# Reading a minibinder interface, mutation by mutation

The target is a eukaryotic thioredoxin domain-containing protein.

Target sequence: MSKIVRVPSPAEFDSIMADLADEPLVFVVFISSVAPETGETWCPDCVIADPVIRKTVFELKNAILVECPVGSRDEYKNRPEHPYRVHPKIQLRAIPTLMRWKGDGPVGTPLVEEGCLVPEDIHKLAEL

Starting binder sequence: QLKLEGLSPEGKKVFNEVAKEKGMSEEQQKIFYQKAKKYQKGRKNPKKIYIVFKALYFKLFENQ

Nothing here has been tested at the bench: all structures and effects on binding are computed predictions.

## K41→M + Y57→F

What happens when the binder swaps a loop lysine for methionine and a helix 3 tyrosine for phenylalanine? The predicted effect is positive, and this design becomes the reference, the best so far and the base for further mutations.

K41 forms a salt bridge with target D45, whereas M41 has no steady contact, so that bridge appears dispensable. Neither residue at 57 holds a contact. Binder V52, however, now rests against target I48 and L117. This added nonpolar packing may explain the gain, though neither mutation can be credited alone.

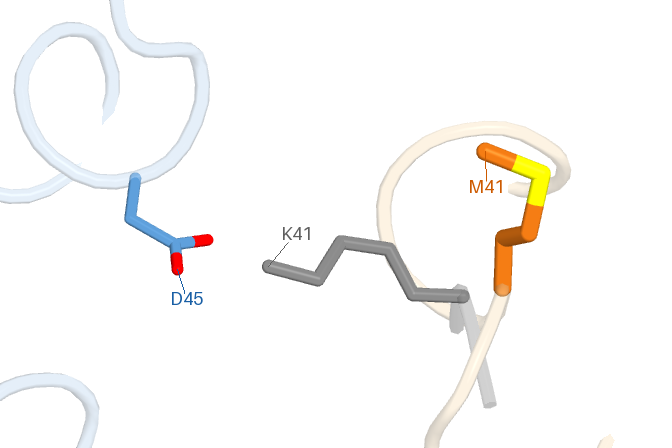
K41→M beside target D45, with the old side chain in gray, the new one in orange and target residues in blue. Only one of the repeated predictions is pictured each time, with dashes for its possible hydrogen bonds; the discussion ignores those that don't recur across predictions.

## K38→Y + R43→K

How does the binder fare with tyrosine in helix 2 and lysine for a loop arginine? By the model, it is far less likely to bind.

In the reference, binder K38 lies against target P44, while R43 forms salt bridges with target D45 and E114. The variant has no reliable placement on the target. Lysine's shorter reach or tyrosine's bulk could be responsible.

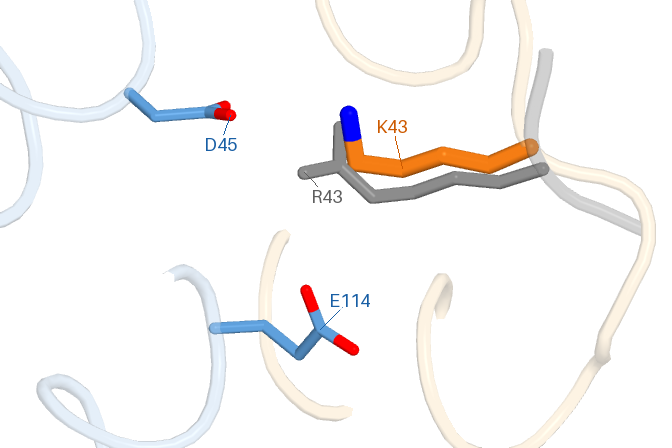
R43→K with target D45 and E114.

## F58→W

Does a larger aromatic ring suit this helix 3 position? The predicted effect is strongly negative.

Binder F58 sits against P51, V52 and K55 on a target helix. With tryptophan, the model cannot settle on a complex, which suggests that the double ring is too large or the wrong shape for this spot.

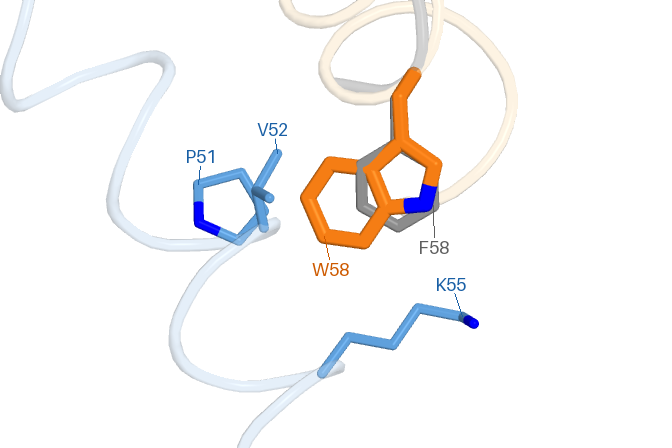
F58→W, overlaid on the earlier design's pose, with target P51, V52 and K55.

## N63→I

What about isoleucine in the binder's C-terminal loop? Predicted binding becomes much less likely.

Both asparagine and isoleucine touch target P51, but binder V52 loses its contact with target L117. That distant change hints at a shift in how the binder sits, although the contacts do not fully explain so large a drop.

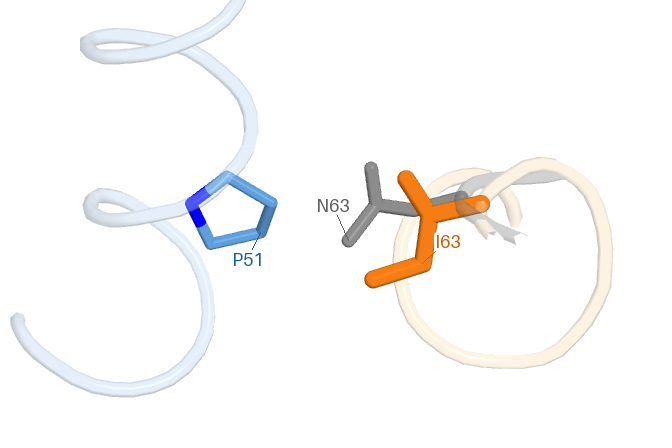
N63→I with target P51.

## Y39→W + L56→K

Suppose helix 2 takes a tryptophan and helix 3 a lysine: what follows? The predicted effect is sharply negative.

Binder Y39 hydrogen-bonds to the backbone of target P44 and packs against P44 and I48. Binder L56 also leans on I48. No dependable arrangement emerges for the variant. Tryptophan lacks tyrosine's hydroxyl, and lysine brings charge to a nonpolar contact, so either could be at fault.

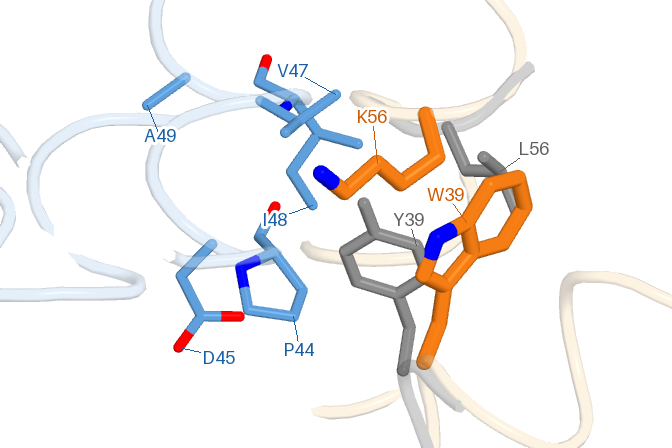
Y39→W + L56→K, overlaid on the earlier design's pose, with target P44, D45, V47, I48 and A49.

## A55→F + K59→N

What comes of enlarging one helix 3 side chain and shortening another? The model finds this pair far less likely to bind.

The small binder A55 nestles against target I48 and L117, while K59 stretches over target V47, I48 and P51. The variant's position is uncertain. Phenylalanine may crowd a close fit, or asparagine may cover too little of the nonpolar surface.

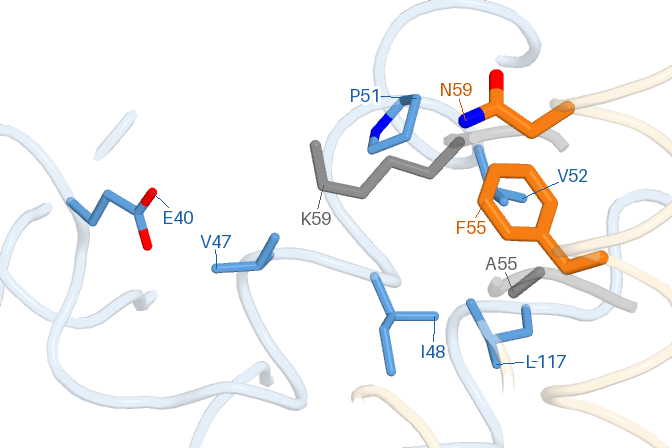
A55→F + K59→N with target E40, V47, I48, P51, V52 and L117.

## R43→K + N63→R

How do lysine and arginine serve in these two binder loops? Their predicted effect is strongly negative.

The reference uses R43 to pair with target D45 and E114, and N63 to touch target P51. The variant finds no convincing fit. Both positions have appeared in earlier setbacks, so the blame cannot be assigned to one.

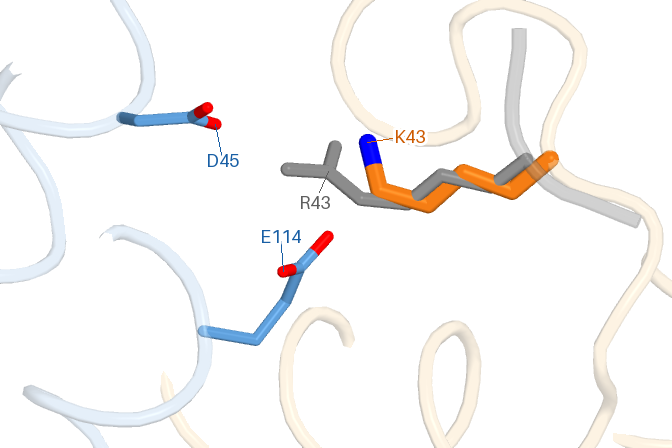
R43→K, overlaid on the earlier design's pose, with target D45 and E114.

## Y39→G

What if this helix 2 residue has no side chain at all? Binding is far less likely, by the model.

Glycine removes the ring that packs on target P44 and I48, along with the hydroxyl available for hydrogen bonding, and no clear binding mode remains. Glycine also tends to destabilize helices, which may add to the cost.

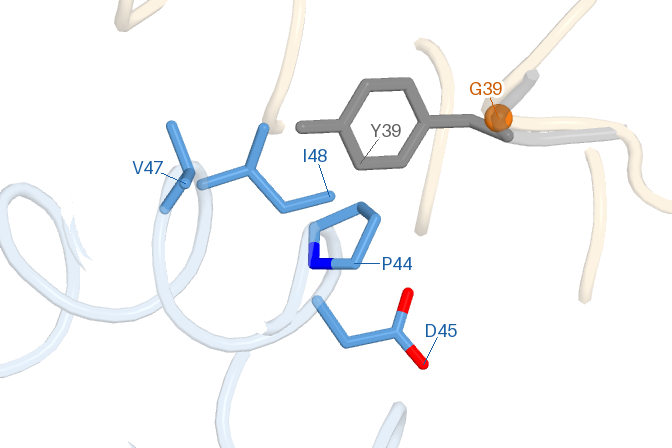
Y39→G, overlaid on the earlier design's pose, with target P44, D45, V47 and I48.

## K59→R

Is one positive side chain as good as another here in helix 3? The predicted effect is negative by a wide margin.

Binder K59 packs on target V47, I48 and P51, presumably through its hydrocarbon stem. With arginine, the model is unsure where the binder belongs. Its broad, charged tip may sit poorly on this nonpolar patch.

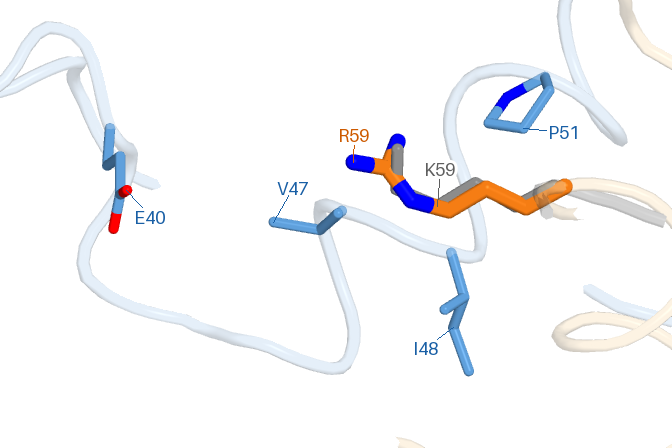
K59→R with target E40, V47, I48 and P51.

## F58→Y

How much does an added hydroxyl matter? Here it makes the design far less likely to bind, by the model.

The contacts of F58 with target P51, V52 and K55 give way to an uncertain complex. Taken with the tryptophan result, this suggests a site that tolerates little extra size or polarity.

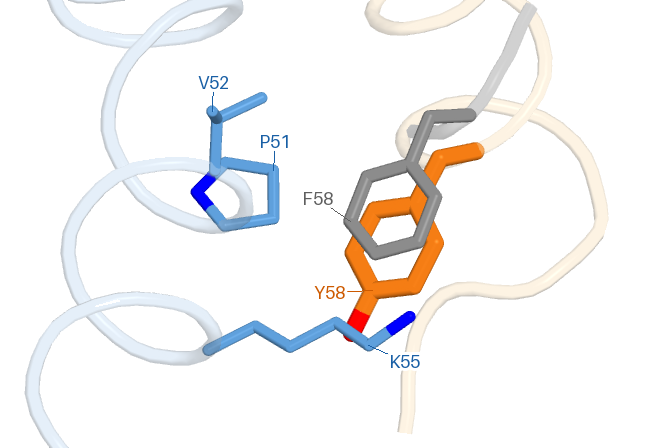
F58→Y with target P51, V52 and K55.

## K59→Y

And tyrosine one position further along? The model rates this design more likely to bind, and it becomes the reference.

Y59 covers the same target residues as lysine: V47, I48 and P51. An uncharged ring plausibly suits them better than either lysine or arginine. The gain comes even though binder V52 loses touch with target I48.

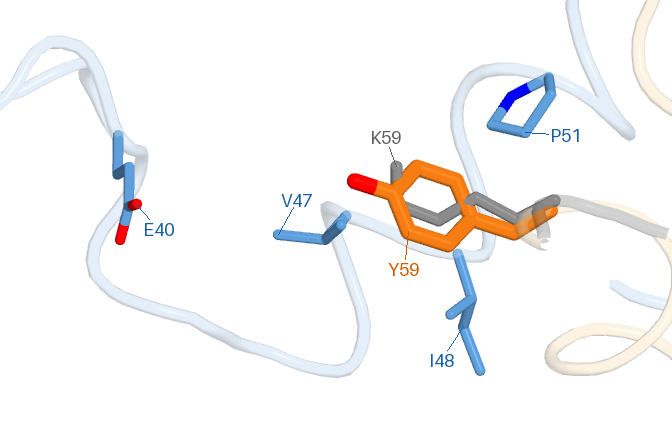
K59→Y with target E40, V47, I48 and P51.

## F58→Y + Y59→E

What does the model make of tyrosine followed by glutamate in helix 3? It predicts a large negative effect.

The reference's neighboring rings together cover the target helix from V47 to K55, and the variant cannot be placed with confidence. F58→Y has already proved costly alone. Glutamate probably suits the nonpolar patch poorly, but its share is unknown.

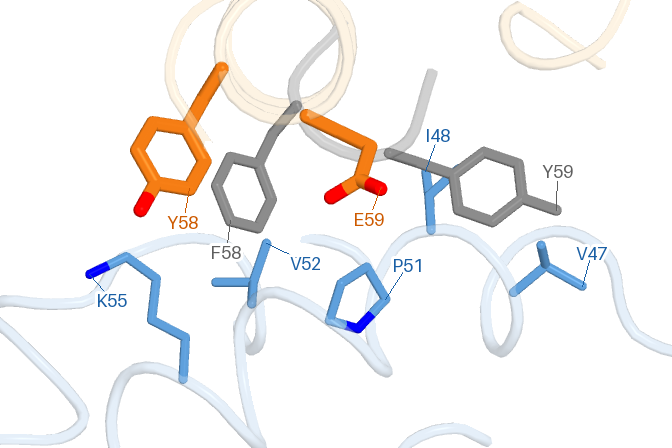
F58→Y + Y59→E with target V47, I48, P51, V52 and K55.

## K48→L + F58→L

How do two leucines in helix 3 compare? They leave the binder much less likely to bind in the prediction.

Binder L48 still touches target E114, but without a complementary charge. L58 keeps target P51 and V52 yet no longer reaches K55. Binder I51 also loses a contact it has with E114 in the reference. Weaker coverage at either end of the helix could account for the decline.

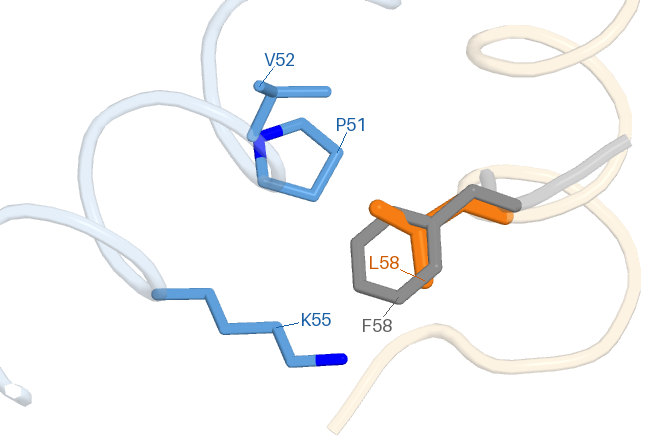
F58→L with target P51, V52 and K55.

## Y39→R

What happens with arginine at this helix 2 position? The predicted effect is heavily negative.

Arginine can donate hydrogen bonds, and target D45 is nearby, yet no trustworthy complex forms. As with glycine, the likely loss is tyrosine's combination of ring packing on P44 and I48 with a well-placed bond to the P44 backbone.

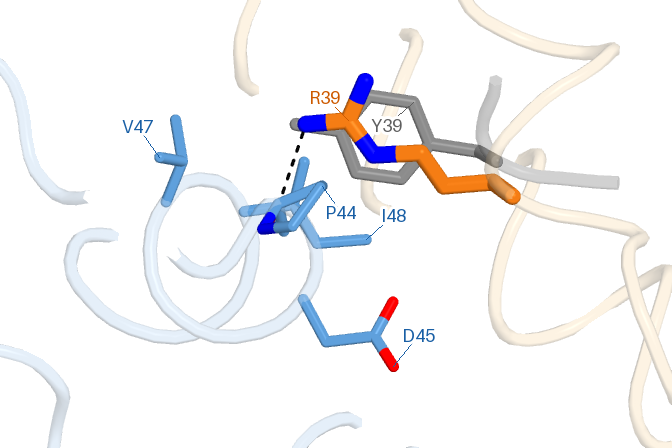
Y39→R with target P44, D45, V47 and I48.

## I51→A + Y59→R

Where do alanine and arginine in helix 3 leave the design? Far less likely to bind, according to the model.

Binder I51 packs against target E114, L117 and V118, and Y59 against V47, I48 and P51. The variant's docking is unresolved. Alanine may leave a gap, while arginine at 59 has already fared badly alone.

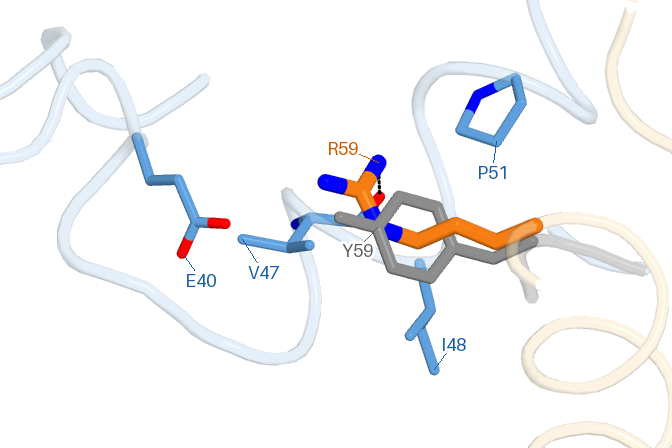
Y59→R with target E40, V47, I48 and P51.

## Y33→L + I51→L

What about a leucine in each of helices 2 and 3? The predicted effect is positive, and both mutations pass into the new reference.

Position 33 has no steady target contact before or after. Binder L51 keeps target L117 and V118 but gives up E114, and binder V52 regains target I48. Leucine's different branching may let the helix settle better, though an indirect contribution from L33 is also possible.

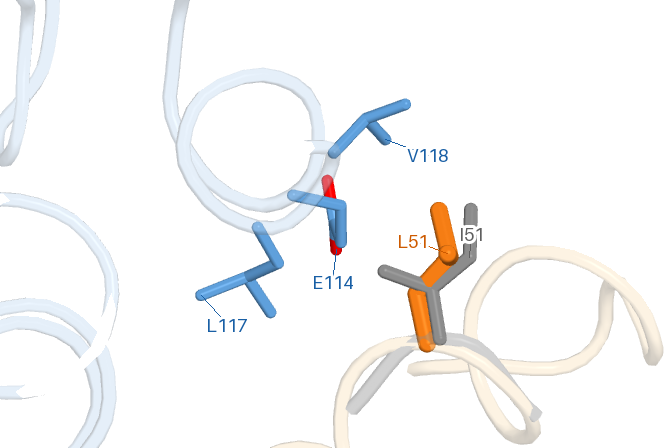
I51→L with target E114, L117 and V118.

## R43→K

Taken alone, what does this charge-preserving loop mutation do? It makes predicted binding far less likely.

Binder K43 keeps the salt bridge to target D45 and still touches E114, but no longer forms a salt bridge with it. Binder V52 also loses target L117. Arginine's wide guanidinium group seems able to span both acids where lysine cannot, which may also help explain the earlier rounds containing R43→K.

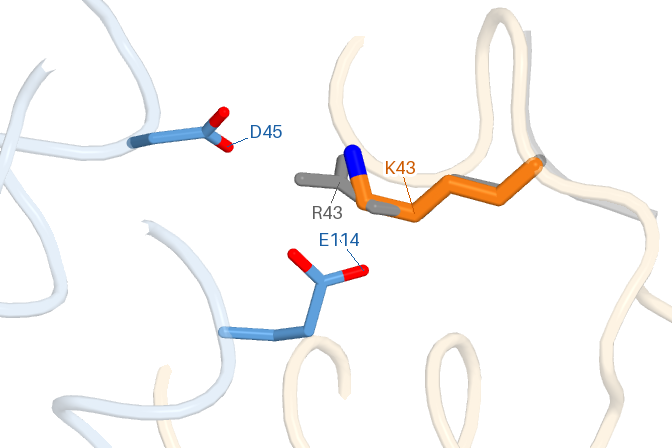
R43→K with target D45 and E114.

## What this target wants from a binder

The best design carries Y33→L + K41→M + I51→L + Y57→F + K59→Y. By the model, it is far more likely to bind than the starting binder, and its interface is predicted with confidence.

Final binder sequence: QLKLEGLSPEGKKVFNEVAKEKGMSEEQQKIFLQKAKKYQMGRKNPKKIYLVFKALFFYLFENQ

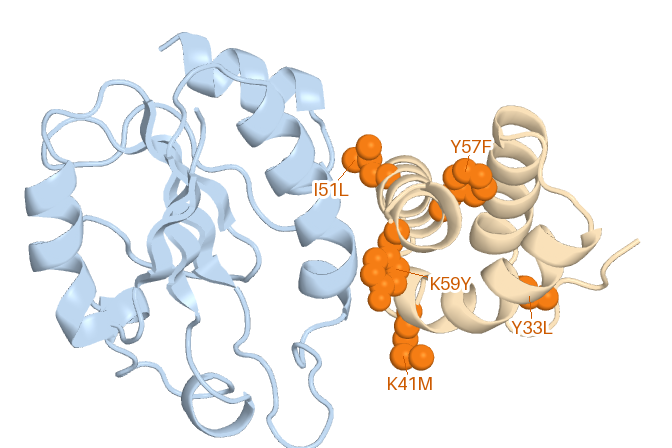
The final complex, with the target in pale blue, the binder in pale orange and side chains that differ from the start as orange spheres.

The predictions favor nonpolar coverage of target V47, I48, P51, L117 and V118, supplied mainly by the binder's third helix. Binder position 59 does best with tyrosine among the residues tried, and 58 with phenylalanine. L51, V52, A55 and L56 complete this face, although their individual preferences are not isolated.

Around that core, the predictions favor specific polar partners: binder Y39 for the backbone of target P44, and R43 for both D45 and E114. Binder K38, K48 and N63 make contacts at the edges, while the salt bridge from position 41 can be spared.

The mutations to avoid, on these predictions, are tryptophan or tyrosine at 58, arginine at 59, glycine or arginine at 39, lysine at 43 and isoleucine at 63. Several look conservative, so matching charge or aromatic character is not enough: this target appears to select for shape and reach as well.